The target was methylated-DNA--[protein]-cysteine S-methyltransferase from the FCB group.

Target sequence: MNEITVRTPFGDLHTDWSDQMLTGIRFGAYTEGTLAGPDGIPDYACHWLGRLIAYFDGDRYALVGWDTVPSGTPFQMQVWEATLAVRYGKTASYGSIAKAVGVGAEGSRAVGVAVNQNPLPLLVPCHRVIGTNGDLTGFGGGLSWKRALLDLEAPQVALSF

Starting minibinder sequence: MEVEVQLFKLRRPSGKIYYLLLVKDLETGKLTLYTLGKADEEREKEKEKELVKAMEEDMGISKEDVERLKKGEVVKMPFSESMAKFLKV

A model of the two together, with the target as the first chain:
């Protein structure tokens, strides 16, 4: 497994690669990171790293085309599939995701757990899943990252907490 | 600390161009990718002149090493305070 750290305006994005596949994305403060990287930028990584860089530059189409959910429990994968459908600049409630996967609105807590276990944030856009009243209830990278990503995608709306 | 540095130019289908600086910490092997600059296609030449000047004057990279970086070579150099400040680390 190889780590390539990408410096963004919001902090460091740690990308994990195994068998030439992007297998993980983690958010951090600057100067975090625990693994040695490969020599140079491997060819297999270049196109997705370029898309990630463009995304942080405000390109709403940079990550379009990702259609693969990570491996997980059947419930996790159903939640991630529904999350993948939430478009750039849009949000969905935990309850609406619960309804989409067939567990009713009362399953919102279980959806929240599955959303936070997503190993490929940004590509499976879990930052777009929020509380019904707009509350940012949780995020694997922390609420400051979630707020920054939502602000990046919706420049006419500033959320204050 | 000593680093290996490489400059990349990445062109997106939109025509947007990103100038990326790859920095490998030779003590730890940690690999960090910075965005050094960006331009639209029509400003490519102007931006490259600006980046050459910034690498020489603001980052303290020798003219010889800048020319090697422009050719895509991996260049060993100290990671100076000037480089760190310019890259905001």
């Amino acid at each position: 497994m190889n780590e390539i750290t990408v410096r963004t305006p919001f902090g460091d994005l740690h990308t994990d690669w195994s068998d030439q596949m992007l297998t993980g994305i983690r958010f951090g403060a600057y100067t975090e990171g625990t693994l040695a990287g490969p020599d140079g930028i491997p060819d297999y990584a270049c196109h997705w790293l370029g898309r990630l860089i463009a995304y942080f530059d405000g390109d709403r189409y940079a990550l379009v085309g990702w259609d693969t959910v990570p491996s997980g429990t059947p419930f996790q994968m159903q939640v991630w599939e529904a999350t993948l459908a939430v478009r750039y600049g849009k949000t969905a409630s935990y309850g609406s995701i619960a309804k989409a996967v067939g567990v009713g609105a009362e399953g919102s807590r279980a959806v929240g757990v599955a959303v936070n276990q997503n190993p490929l944030p940004l590509l499976v856009p879990c930052h777009r899943v929020i509380g019904t009243n707009g509350d940012l209830t949780g995020f694997g990278g922390g609420l400051s990252w979630k707020r920054a990503l939502l602000d990046l995608e919706a420049p006419q709306v500033a959320l204050s907490f | 600390m000593e680093v290996e540095v490489q400059l990349f130019k990445l062109r997106r289908p939109s025509g947007k161009i990103y100038y990326l600086l790859l920095v490998k910490d030779l003590e730890t092997g940690k690999l960090t990718l910075y965005t050094l600059g960006k331009a639209d296609e029509e400003r490519e030449k102007e931006k490259e002149k600006e980046l050459v000047k910034a690498m020489e004057e603001d980052m303290g990279i020798s003219k010889e090493d800048v020319e090697r970086l422009k050719k895509g070579e991996v260049v060993k150099m100290p990671f100076s305070e000037s480089m760190a400040k310019f890259l905001k680390v």

Every structure and binding outcome here was predicted by computer, not measured.

The first variant combined Y34W and K38Y. Binder Tyr34 had rested against target Arg7, and binder Lys38 had formed a salt bridge with target Asp57. Computed binding fell sharply, so the starting design remained the reference. The variant could not be placed reliably on the target. Losing the charge pair may have mattered, as may the bulk of the new rings.

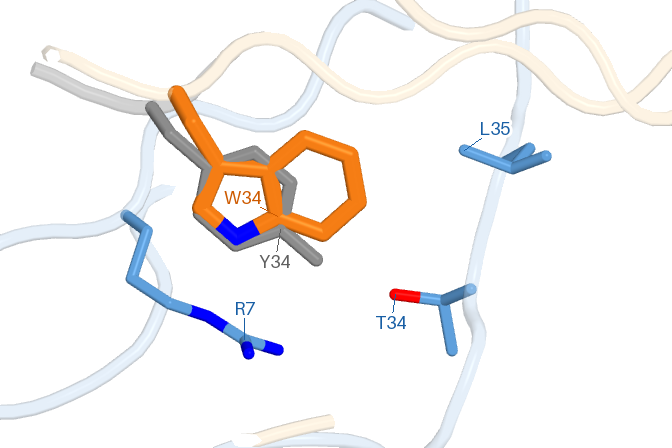
Y34W beside target Arg7, Thr34 and Leu35, with the old side chain in gray, the new one in orange and target residues in blue. Dashes in these pictures mark polar contacts in a single prediction; the description keeps to bonds found in a majority of the models.

Next, K38S replaced the same salt-bridging lysine, while K70F altered a binder helix residue with no lasting target contact. This variant ranked lower, and its binding arrangement was uncertain. Both variants lacking Lys38 had lost ground, suggesting that a positive charge near target Asp57 was useful, though neither isolated it.

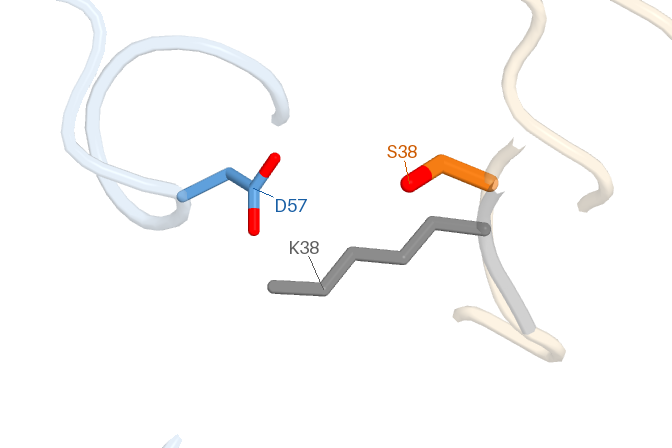
K38S beside target Asp57.

F8R and T35N changed a first-strand phenylalanine that lay against target Ile41 and a third-strand threonine that grazed target Ile53. The pair ranked far higher and became the reference. Binder Arg8 formed a salt bridge with target Asp43 and leaned on Cys46, while binder Asn35 settled against target Ile53. Binder Lys24 also gained a hydrogen bond to the backbone of target Pro38. Arginine plausibly suited its site by offering both a charged tip and a long stem for packing, but either change could have driven the gain.

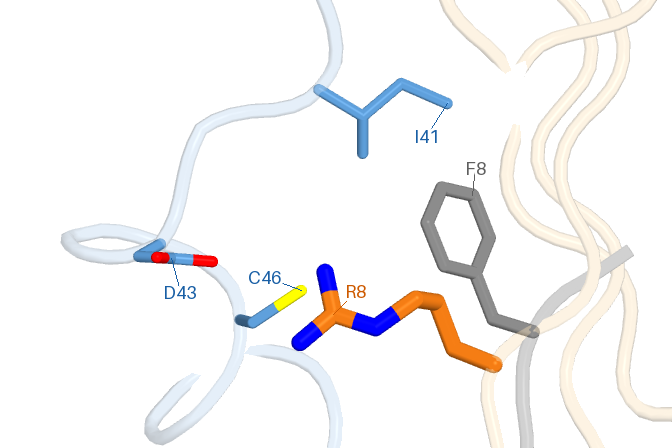
F8R with target Ile41, Asp43 and Cys46.

Q6K and L33V followed. Binder Gln6 had touched target Ile41. Binder Leu33 had made backbone hydrogen bonds with target Thr5 and Arg7 and contacted Val6, Leu49 and Ile53. Computed binding went up, and both changes were kept. Lys6 held on to target Ile41 and added a salt bridge to Asp43. Val33 preserved the strand pairing and the Val6 contact, while binder Leu20 now reached target Leu49 and Gly50. The added charge, a closer fit around the smaller valine, or both may have contributed.

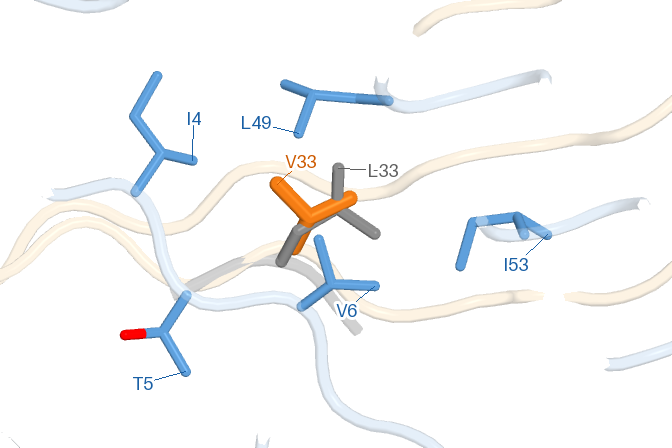
L33V among target Ile4, Thr5, Val6, Leu49 and Ile53.

V5I enlarged a binder residue that only brushed target Ile41, and L31V shortened one that touched target Ile4, Pro38 and Ile41 while pairing with the Thr5 backbone. The ranking hardly moved, and the reference stayed. Ile5 remained peripheral, and Val31 kept all those partners except Ile41. New contacts elsewhere, including binder Leu22 against target Cys46, may have offset that loss.

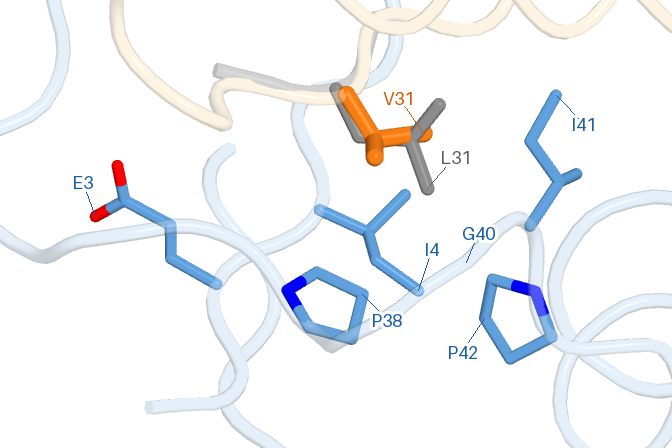
L31V near target Ile4, Pro38 and Ile41.

R8I and L22K replaced the arginine that engaged target Asp43 and Cys46 and a leucine lying on target Ile41. Together they were predicted to destabilize the complex greatly and were dropped. No dependable model of the complex emerged. Removing a salt bridge and putting a charge on a hydrophobic patch were both plausible costs.

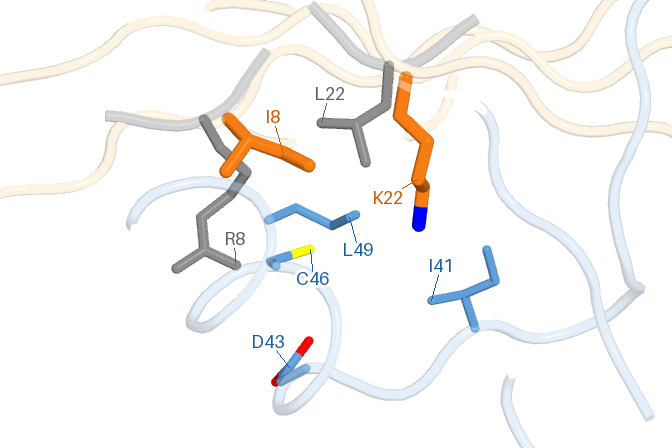
L22K and R8I with target Ile41, Asp43, Cys46 and Leu49.

L20D came alone, at a second-strand position that contacted Leu49, Gly50 and Ile53 on the target's helix. It ranked far below the reference. Its placement was unresolved, but aspartate is costly to strip of water, and this nonpolar patch probably offered nothing in return.

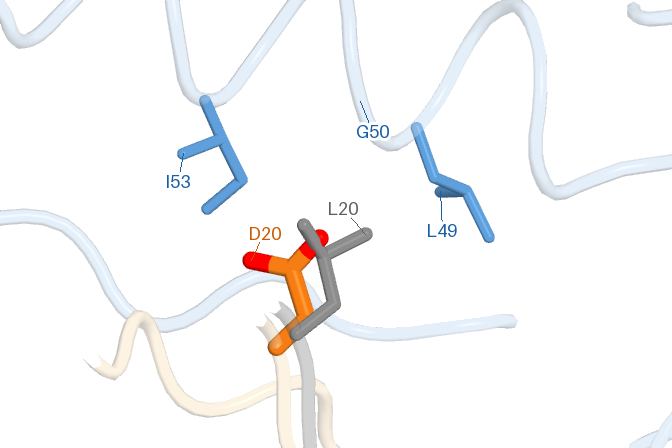
L20D, with the variant laid onto the earlier design's pose, beside target Leu49, Gly50 and Ile53.

Another variant paired K24L with V33L. Binder Lys24 had hydrogen-bonded to the backbone of target Pro38 and touched Ile41, while binder Val33 had paired with the target strand and touched Val6. The combination was expected to hurt badly and was set aside. Leu24 met target Gly40 and Ile41, but its side chain could not donate a hydrogen bond. Leu33 reached target Leu49 and Ile53 as binder Leu20 lost Leu49 and Gly50, hinting that the two leucines competed for room.

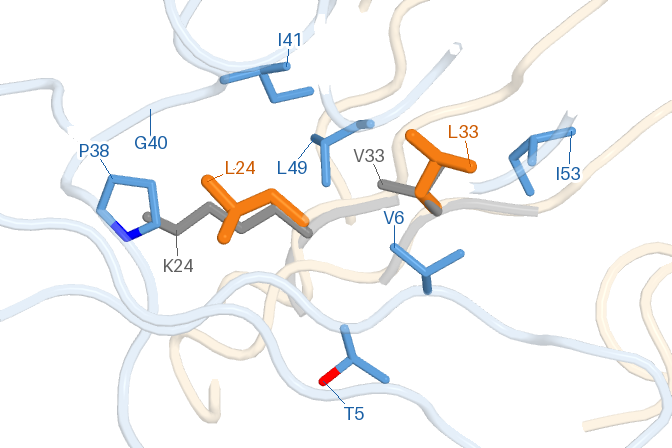
V33L and K24L with target Val6, Pro38, Gly40, Ile41, Leu49 and Ile53.

L20I reshaped the leucine on target Leu49, Gly50 and Ile53, and K30L replaced a lysine that skimmed several target residues, including Asp12 and Glu32. Computed binding went down, leaving the reference in place. Ile20 no longer reached Leu49, and Leu30 only grazed the target loop from Thr34 to Gly37. Branching nearer the backbone may have fitted position 20 less well, though the lost lysine charge could also have counted.

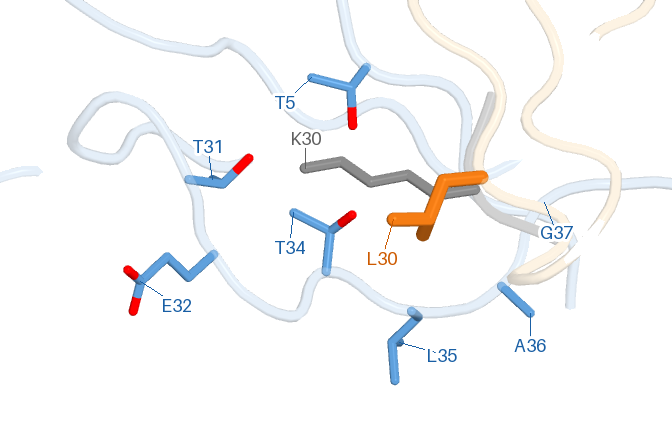
K30L near target Thr5, Glu32 and the loop from Thr34 to Gly37.

V89M lengthened the binder's C-terminal residue, which had lightly touched target Arg7. Predicted binding was essentially unchanged, and the change was not adopted. Met89 found no consistent partner, as might be expected at the fringe of an interface.

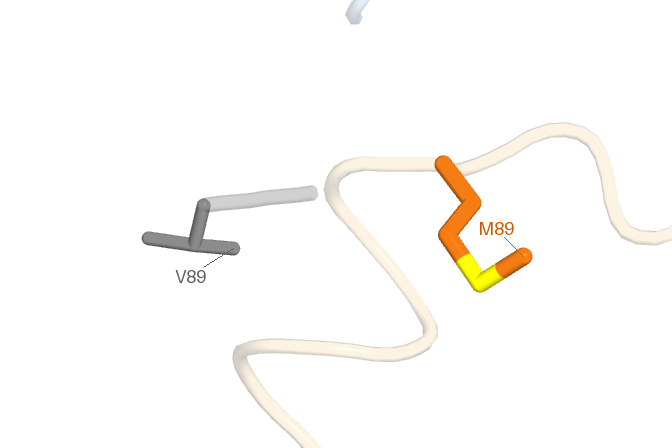
V89M, with the old binder laid onto the new pose and no target residue close enough to draw.

R12M changed an arginine in mixed surroundings. It had touched target Ala54, formed a salt bridge with Asp59 and hydrogen-bonded to the Tyr61 backbone, but it also sat near the positive charge of target Arg51. The change was predicted to stabilize the complex and entered the reference. Met12 nestled against target Gly50, Arg51 and Ala54. Nearby, binder Pro13 met target Arg51, and binder Ser14 hydrogen-bonded to target Asp59 and touched Tyr61. A neutral, flexible side chain probably relieved the repulsion while Ser14 took over the polar role.

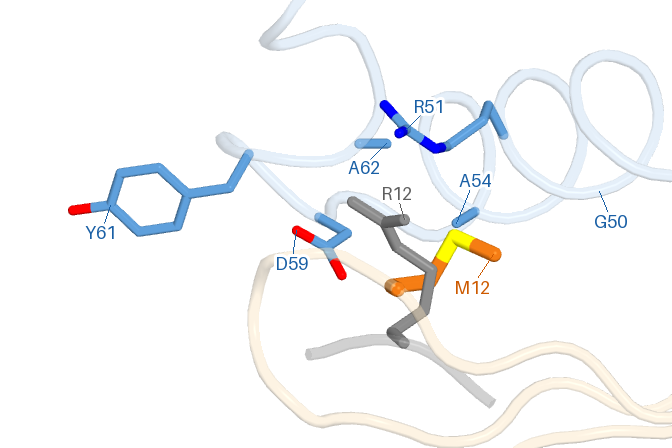
R12M among target Gly50, Arg51, Ala54, Asp59, Tyr61 and Ala62.

V33L was then combined with S82A. In this reference, binder Val33 already reached target Leu49 and Ile53 as well as Val6, whereas binder Ser82 had no regular target partner. The variant ranked far lower and was discarded. Leu33 kept the same partners, but binder Met12 lost target Gly50 and binder Ser14 lost target Tyr61. The extra bulk may have shifted the binder's sheet.

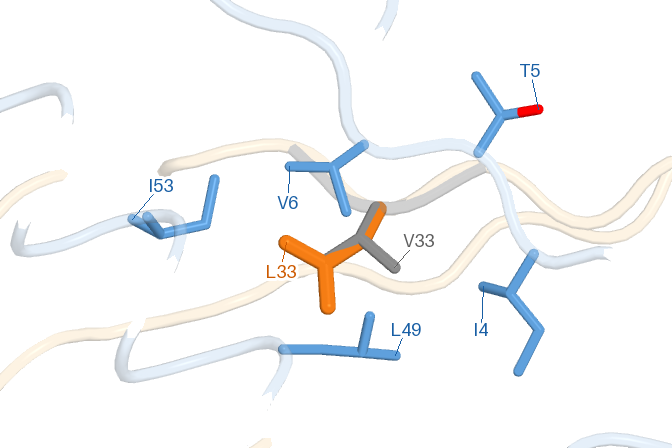
V33L with target Ile4, Thr5, Val6, Leu49 and Ile53.

V33L also appeared with K49E, changing that same valine and a binder helix lysine without a stable target contact. Computed binding dropped steeply, and the reference held. Leu33 again added no partners, while binder Ser14 and Lys30 parted from target Tyr61 and Thr34, respectively. Its recurrence in large losses with different companions made leucine the likely cause, although it was never tested alone.

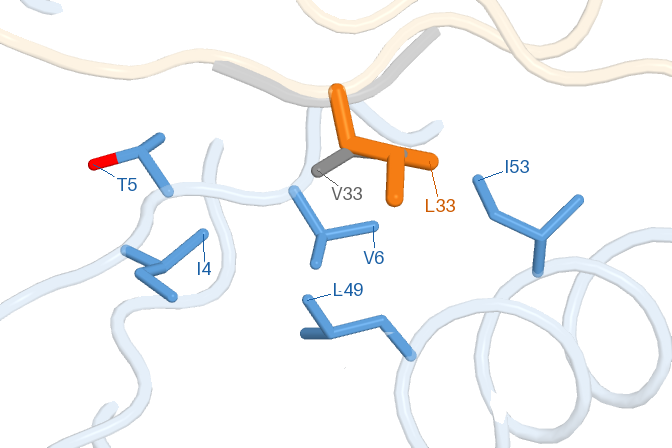
V33L between target strand residues Ile4 to Val6 and helix residues Leu49 and Ile53.

L10V, D58E and A84R came together. Binder Leu10 had only brushed target Cys46, His47 and Gly50, and binder Asp58 and Ala84 lay in helices with no persistent target contact. The trio was expected to help and was carried forward. Val10 sat against target His47 and Gly50, while Glu58 and Arg84 stayed unengaged. A compact side chain may have fitted the target helix more neatly, though its effect could not be separated from the others.

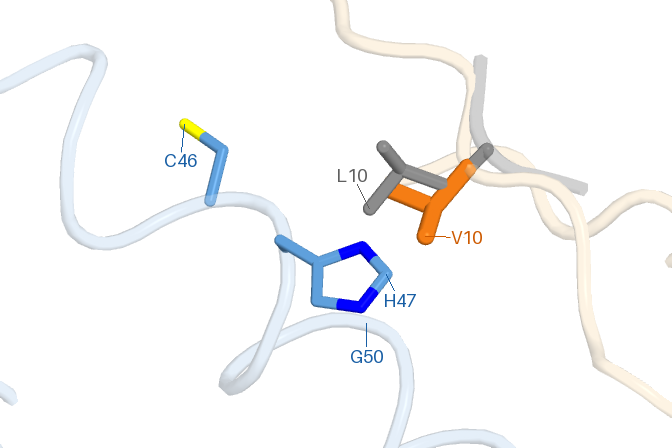
L10V facing target Cys46, His47 and Gly50.

K16R and L31E altered a lysine at the edge of target Asp59 and the leucine that contacted target Ile4, Pro38 and Ile41 and paired with Thr5. This variant ranked far below the reference. Arg16 remained marginal. Glu31 lost Ile4 and Pro38, swapped its backbone partner from target Thr5 to Thr34, and hydrogen-bonded to the Ile41 backbone. Binder Leu20 and Leu22 also lost packing contacts, suggesting that a charge at this hydrophobic site disturbed the wider fit.

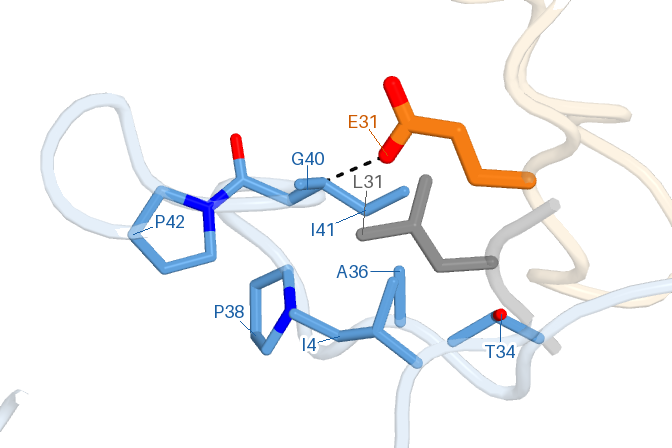
L31E near target Ile4, Thr34, Pro38, Gly40 and Ile41.

The best design overall carried Q6K, F8R, L10V, R12M, L33V, T35N, D58E and A84R. It ranked far higher than the start, and its interface was predicted with confidence.

Final sequence: MEVEVKLRKVRMPSGKIYYLLLVKDLETGKLTVYNLGKADEEREKEKEKELVKAMEEEMGISKEDVERLKKGEVVKMPFSESMRKFLKV

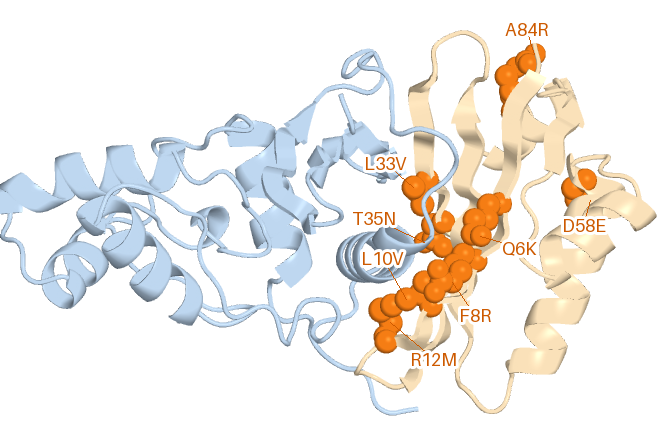
The final complex, with the target in pale blue, the binder in pale orange and side chains that differ from the start as orange spheres.

Against this target, the predictions favored a binder sheet whose third strand paired with the backbone of target Thr5 and Arg7 through positions 31 and 33. Nonpolar side chains of suitable size filled the center of the binder's face: leucine at 20 and 22, leucine or valine at 31, and valine at 10 and 33. Neutral methionine at 12 suited the neighborhood of target Arg51, with binder Ser14 bonding to target Asp59. Around this center, the preferred designs placed Lys6 and Arg8 by target Asp43, Lys38 and Tyr18 by target Asp57, Asn35 on target Ile53, and Lys24 by the backbone of target Pro38.

The predictions argued directly against aspartate at binder position 20 and arginine at 12. From combined changes, they also cautioned strongly against leucine at 33 and, more tentatively, against isoleucine at 20, charges at 22 or 31, and removing the positive side chains at 8, 24 or 38.